The surface this nanobody covers on the Lj965 prophage protein from Methanosarcinaceae is a stretch of β-strands and neighbouring loops, rich in arginine and lysine. All structures and binding effects described here are computed, and only experiments could confirm them.

Target sequence: MSTLTNEEAKNYCRMEKKYLGNNMFYMPGEVHIPLHSVDRECEFILTVRINRVELTKASFQNRVRKSVVLLRIDLGGRMHRNPNHEDVPCPHIHIYKDGYDARWAYPLPSEFSDPSDAFKTLQEFMDYCNITLKPPIQKGLELY

Starting nanobody: EVQLVESGGGLVQAGGSLRLSCVASGIDISSDEMAWYRQPPGNERDWVATIYGGRAYYADSVKGRFTVSRDNAKNTLYLQMNSLEPEDTATYYCWDAFEFIWGQGTLVTVSS

This is the structural model for those sequences.
């Protein structure tokens, strides 16, 4: 299932990523946004999900090879049980580990300054993933 | 333990329909983010559809043709596939996004 070594996953996480399309994206909802490395040889998917009823409930993830989750943040959701049977409260970050996919979760790093603000957290997540040319993601019409 | 089992795959002519099922055990999926992925022969596993928060989301290639739904009483996720095309040929996988658990897949072959 998983095909990345830990070193490959680390390299993908650090790699500079750019949105090279021309679409506008709207939240709340769920979108899957293709990204490219600077040399365009690697492709990534940024998935952005913000719950339409509970706007503080969200998840953001970055994938390589279409389905391999490198990093994922969960906001406003359930605790996660790690493979060592310890519980990690939400919010948390999942990080890819060879042999485990992204089943290991950790407390959010200090780069995430206000997990109650899903849009601010999304911007910080894109920075954390080294997305330097960000897709334009805007709030939906119902939210003033 | 949590287990996802897909079924309903098979051979179908272009323009036809199939309904895939994913039966979950060891977890109640009624409020989970659940997804369908597909892996065409010789290719990577690619996103098809997600159901979460009472809403469904689809890849552009399947919008209007595929419908994801669930039956809470049976703890089962469905993928209704209509107007099938040869390009829909793939092994289809169910995925629980909270548990990071995949099913074993069910093969769909669409003949021209």
């Amino acid at each position: 299932m998983s095909t990345l070594t830990n070193e490959e996953a680390k390299n993908y996480c650090r790699m500079e990523k750019k949105y090279l399309g021309n679409n506008m994206f709207y939240m709340p909802g769920e979108v899957h946004i293709p990204l490219h490395s600077v040399d365009r040889e690697c492709e990534f998917i940024l998935t952005v999900r913000i719950n339409r009823v509970e706007l503080t409930k969200a998840s953001f993830q970055n994938r390589v090879r279409k389905s391999v989750v490198l990093l994922r943040i969960d906001l406003g959701g359930r605790m996660h049980r790690n493979p060592n049977h310890e519980d990690v409260p939400c919010p948390h970050i999942h990080i890819y580990k060879d042999g485990y996919d992204a089943r290991w979760a950790y407390p959010l790093p200090s780069e995430f300054s206000d997990p109650s603000d899903a849009f601010k957290t999304l911007q910080e997540f894109m920075d954390y993933c080294n997305i330097t040319l960000k897709p334009p993601i805007q709030k939906g019409l119902e939210l003033y | 333990e949590v287990q996802l089992v897909e079924s309903g795959g098979g051979l179908v002519q272009a323009g036809g329909s199939l309904r895939l099922s994913c039966v979950a055990s060891g977890i109640d999926i009624s409020s989970d983010e659940m997804a369908w992925y597909r892996q065409p022969p010789g290719n990577e596993r690619d996103w098809v559809a997600t159901i979460y928060g009472g809403r469904a989301y689809y890849a552009d290639s399947v919008k209007g043709r595929f419908t994801v739904s669930r039956d809470n009483a049976k703890n089962t996720l469905y993928l209704q596939m209509n107007s099938l095309e040869p390009e829909d040929t793939a092994t289809y996988y169910c995925w629980d996004a909270f548990e990071f658990i995949w099913g074993q897949g069910t093969l769909v072959t669409v003949s021209s």

Residues are numbered sequentially along each chain, not by an antibody scheme. Each variant makes replacements in the incumbent, the best nanobody so far, and is compared with it.

## Variant 1: R55K, F98W, F100K

The binder's R55, in CDR2, lies against the target's like-charged R52. In CDR3, F98 rests on target R78, while F100 nestles among target V69, R72, H94, A102 and R103.

Predicted affinity is much lower, and no reliable pose emerges. Lysine at 100 would put a positive charge between two arginines, a plausible problem, though any of the replacements could contribute.

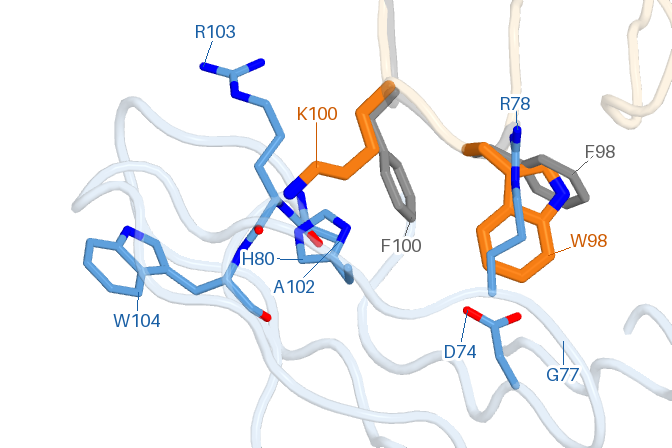
F100K and F98W laid onto the incumbent's pose near target R78, H80 and R103, with old side chains gray, new ones orange and target residues blue. Throughout, dashed lines are the polar contacts of just the one model drawn; a bond that most other predictions lack is treated as absent in the text.

## Variant 2: D32W, A97W, F100Y

In CDR1, D32 forms a salt bridge with target R78. In CDR3, the backbone of A97 hydrogen-bonds to target R72, and F100 occupies its site beside V69.

The combination is predicted to weaken binding greatly, leaving the pose uncertain. Losing a charge pair while enlarging three side chains may be more than the interface can accommodate.

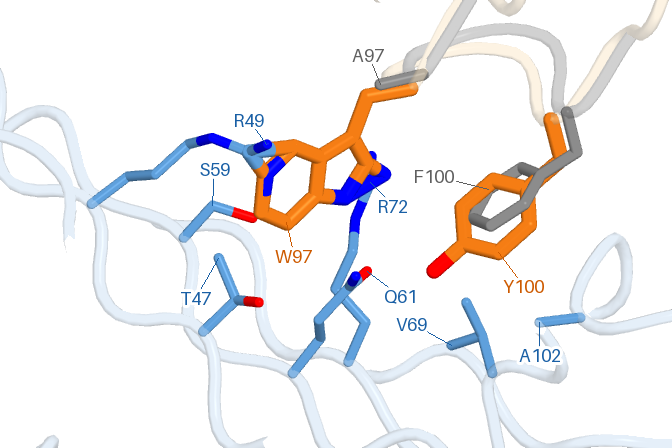
F100Y and A97W with target R49, Q61, V69, R72 and A102.

## Variant 3: E33L

The CDR1 residue E33 makes salt bridges with target R49 and R72, although it also sits near the negative target E30.

Predicted affinity falls sharply, with no convincing placement. Leucine cannot pair with either arginine, and in this background those attractions appear to outweigh any repulsion from E30.

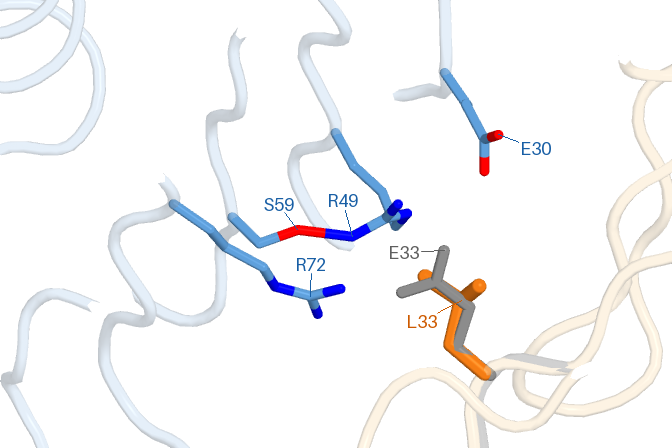
E33L laid onto the incumbent's pose beside target E30, R49 and R72.

## Variant 4: E33Q, F100L

These replacements alter the glutamate bridging target R49 and R72 and the ring lying against target V69 and H94.

They are predicted to weaken binding severely, and the pose is unresolved. Glutamine keeps glutamate's shape without its charge, and leucine stays hydrophobic without a flat face. Either loss could matter.

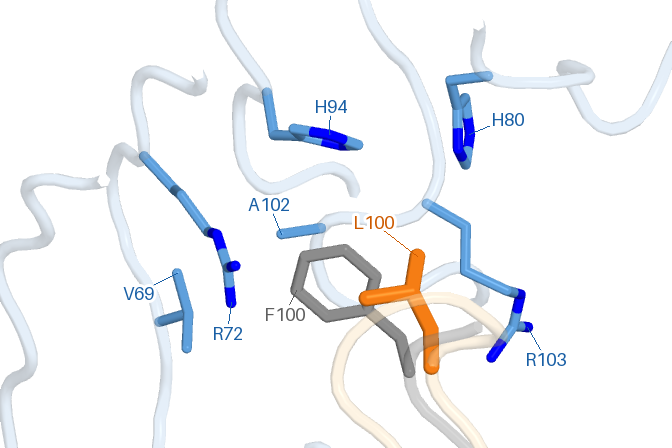
F100L laid onto the incumbent's pose among target V69, R72, H94 and R103.

## Variant 5: D32W, Y57I

D32 pairs with target R78, and the binder's Y57, in CDR2, leans on target G29 and E30.

Predicted affinity is far lower, again without a dependable pose. Both variants carrying D32W give up the R78 salt bridge, which suggests it is useful, but neither isolates it.

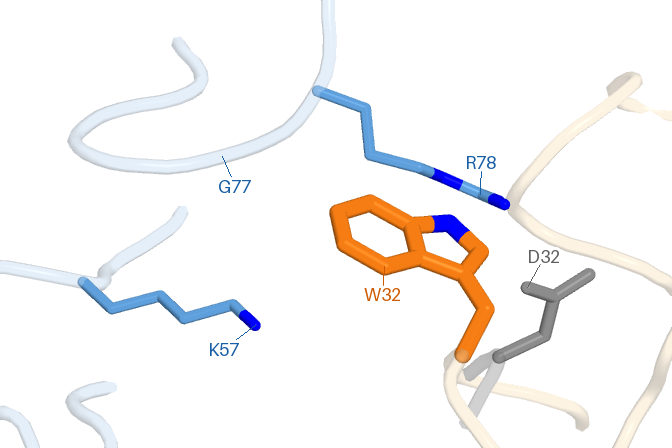
D32W laid onto the incumbent's pose near target K57, G77 and R78.

## Variant 6: F98M

This replacement exchanges the CDR3 ring resting on target R78 for a flexible methionine.

It is predicted to strengthen binding greatly, and the variant becomes the incumbent. M98 only grazes target R72, R78 and H80, while framework E44 gains a hydrogen bond to target S2. These contacts hardly explain so large a gain; perhaps the slimmer side chain lets the loop settle more easily.

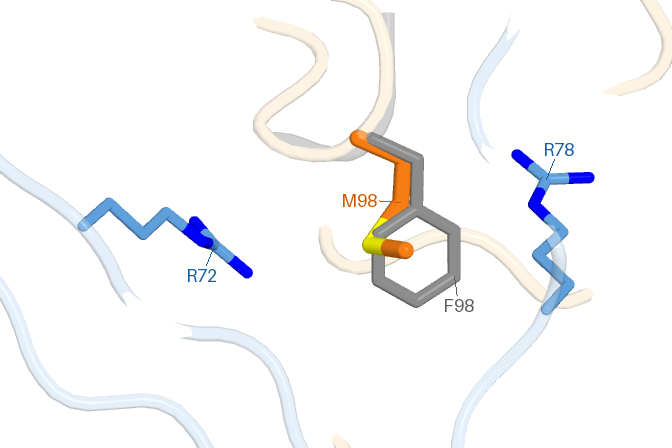
F98M beside target R72 and R78.

## Variant 7: D32L, T50N, F100S

D32 holds its salt bridge to target R78, and T50 in CDR2 hydrogen-bonds to target E30. F100 fills its usual site, with a backbone hydrogen bond to target R103.

Predicted affinity drops steeply, and the model cannot place the binder with confidence. Serine would leave much of the phenylalanine's space empty, though the other replacements may share responsibility.

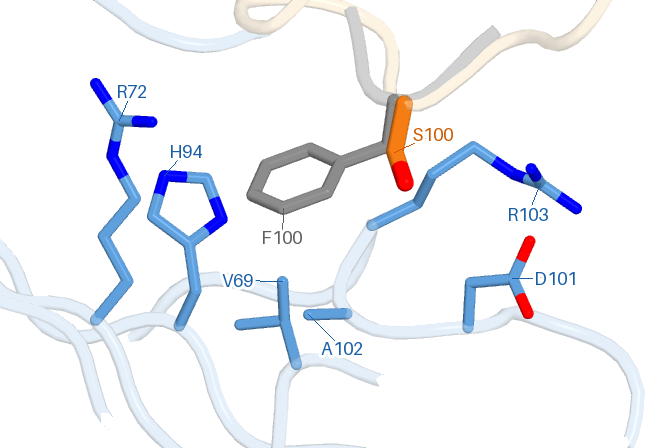
F100S laid onto the incumbent's pose among target V69, R72, H94 and R103.

## Variant 8: Y57N, E99D

The binder's Y57 contacts target G29 and E30, while E99 in CDR3 forms a salt bridge with target R78.

Predicted affinity is higher, and both replacements are carried forward. N57 hydrogen-bonds to target E30, and D99 makes a backbone hydrogen bond to target R103. These may compensate for the lost salt bridges from binder 99 to R78 and binder E33 to R72, and for the lost bond from E44 to target S2. Asparagine's amide suits a carboxylate partner, but the credit cannot be divided.

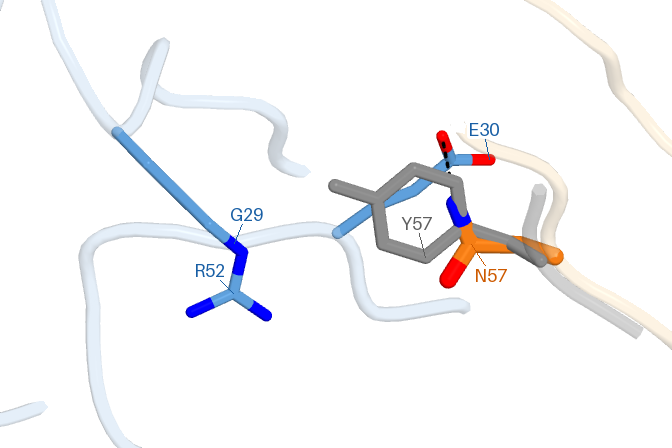
Y57N beside target G29, E30 and R52.

## Variant 9: S31I, E33L, M98H

S31 in CDR1 brushes target R78, E33 now has its only salt bridge with target R49, and M98 lies against R78.

This set is predicted to weaken binding substantially, with no trustworthy pose. Removing the charge at 33 is one possible cause, and added bulk at 31 is another.

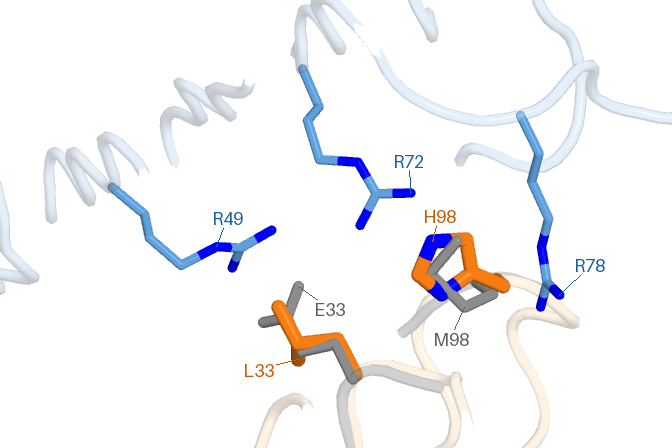
E33L and M98H laid onto the incumbent's pose near target R49, R72 and R78.

## Variant 10: Y52N, D99E

The binder's Y52, in CDR2, rests on target R49, and the backbone of D99 bonds to target R103.

Predicted affinity is lower. N52 scarcely reaches R49, while E99 regains the R78 salt bridge in place of the R103 bond. The restored charge pair apparently does not make up for what is lost.

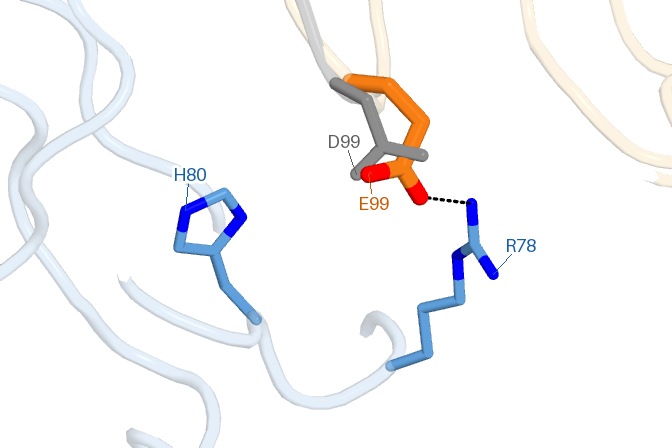
D99E near target R78 and H80.

## Variant 11: E33L

Leucine is tried alone in the updated incumbent, where E33 both lies against target R49 and pairs with its charge.

The replacement is predicted to weaken binding greatly, and no clear pose results. Even without the R72 bridge, this design seems to depend on the acid.

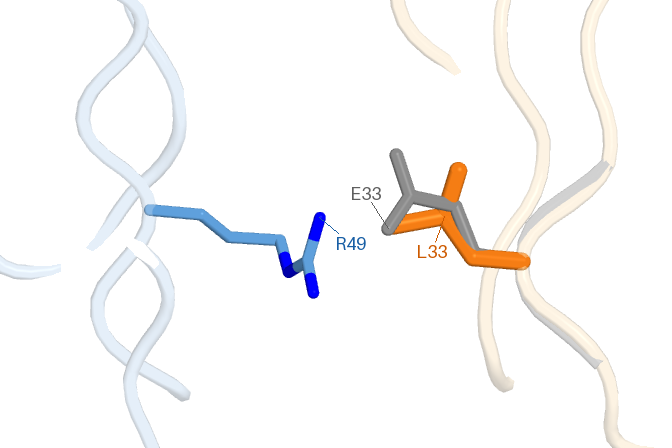
E33L laid onto the incumbent's pose beside target R49.

## Variant 12: E33M

The same glutamate, paired with target R49, becomes methionine.

Predicted affinity is again far lower and the pose undetermined. A flexible neutral chain does not substitute either, pointing to lost charge as the likelier issue than leucine's branching.

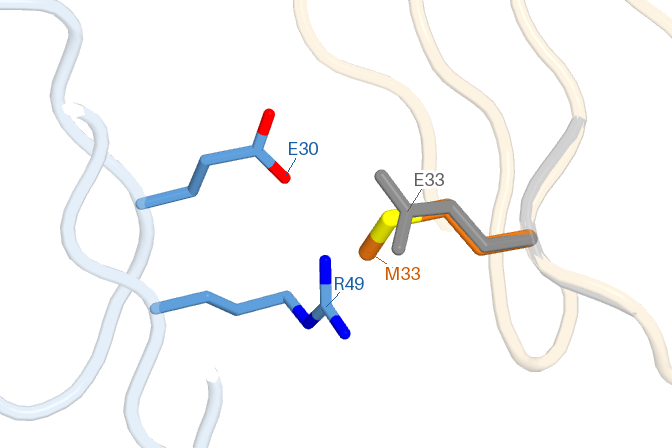
E33M laid onto the incumbent's pose near target E30 and R49.

## Variant 13: E33L, Y52E, M98H

The binder's E33 and Y52 both contact target R49, the former through a salt bridge, and M98 touches target R78.

Together the replacements are predicted to strengthen binding, and all three enter the incumbent. L33 rests on R49, E52 forms a salt bridge with target K57, and H98 both contacts and hydrogen-bonds to R78.

Variant 9 also carries E33L and M98H, but has S31I and lacks Y52E. The new acid may offset the charge removed at 33, although keeping S31 could also matter. A replacement's value depends on its neighbours.

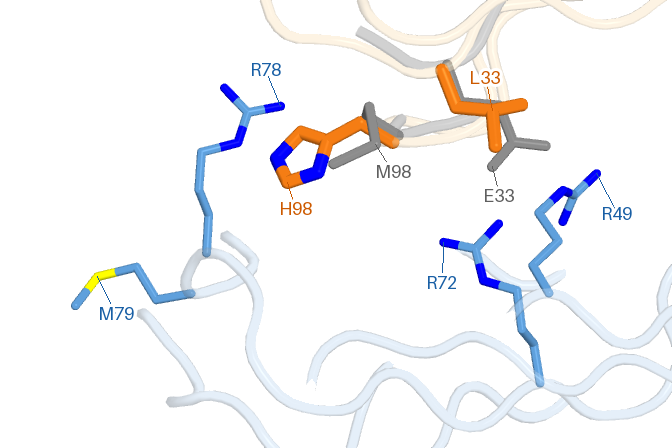
M98H and E33L with target R49, R72, R78 and M79.

## Variant 14: D99N, F100W

Both CDR3 residues bond to target R103 through their backbones, and F100 also sits against target V69, R72, H94 and A102.

Predicted affinity is lower, and the binder adopts a different pose. N99 makes a backbone hydrogen bond to target Q123. W100 contacts target F119, L122, Q123, M126, K134 and I137 and bonds to the backbone of P135. Tryptophan may be too large for the original site, and the lost negative charge may also loosen the hold there.

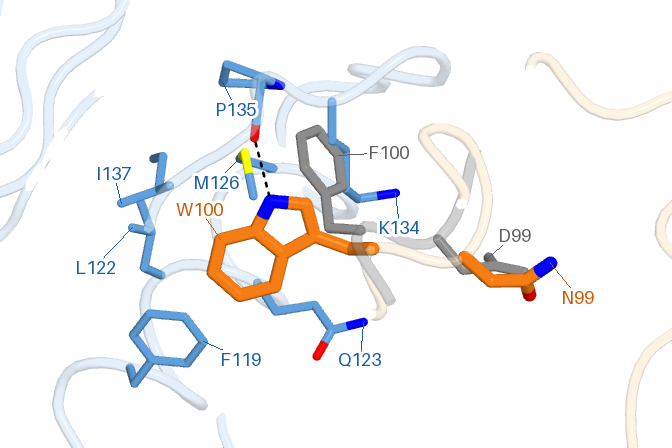
F100W and D99N, with the old binder laid onto the new pose, near target F119, L122, Q123 and M126.

## Variant 15: S31G, L33G, I101V

L33 lies against target R49, while S31 and the CDR3 residue I101 lightly touch target R78 and R103, respectively.

The changes are predicted to weaken binding. None of the smaller residues keeps a steady target contact, although E52 gains a salt bridge with R49. Lost packing and a floppier CDR1 are plausible reasons.

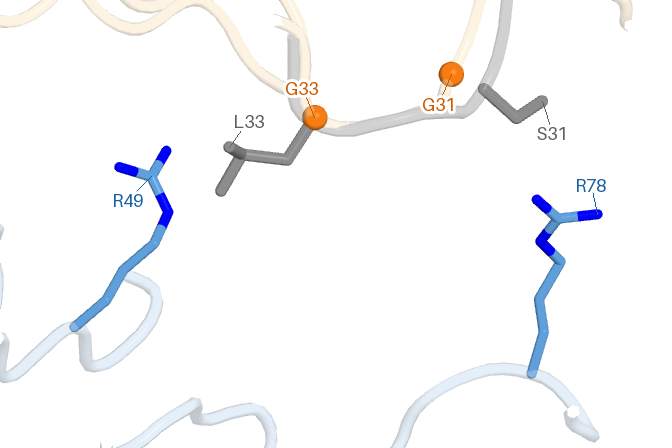
L33G and S31G near target R49 and R78.

## The resulting design

Variant 13 is the best overall, combining E33L, Y52E, Y57N, F98H and E99D. Its predicted affinity is far higher than the starting nanobody's, and its interface is modelled with confidence.

Final nanobody: EVQLVESGGGLVQAGGSLRLSCVASGIDISSDLMAWYRQPPGNERDWVATIEGGRANYADSVKGRFTVSRDNAKNTLYLQMNSLEPEDTATYYCWDAHDFIWGQGTLVTVSS

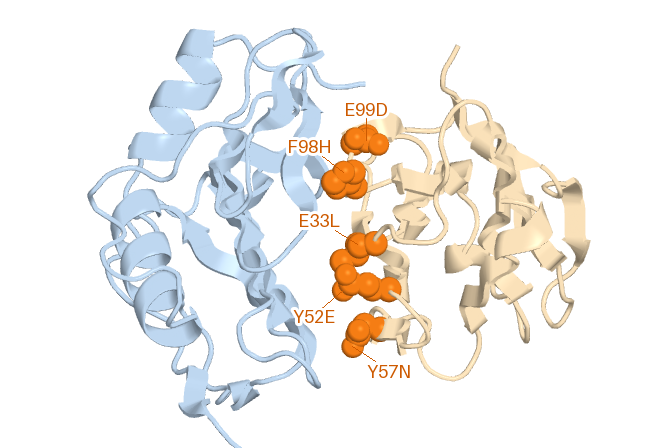
The final complex, with the target pale blue, the binder pale orange and side chains that differ from the start as orange spheres.

## What this target wants

The predictions favor acids facing the target's positive charges: binder D32 at R78, E52 at K57 and framework D46 at K66. Target E30 suits neutral hydrogen-bonding partners, here T50 and N57. Framework Y37 and W47 extend the interface to target R63 and H32.

In CDR3, they favor phenylalanine at 100, set among target V69, R72, H94, A102 and R103. Every variant replacing it fares worse, though always with other changes. Nearby, A97 and D99 supply backbone hydrogen bonds to target R72 and R103. At 98, methionine is preferred to phenylalanine, and histidine serves in the final combination.

The predictions argue against crowding this interface with tryptophans, trimming CDR1 to glycines, or removing the acid at 33 on its own. Leucine is tolerated there only in designs that also carry E52.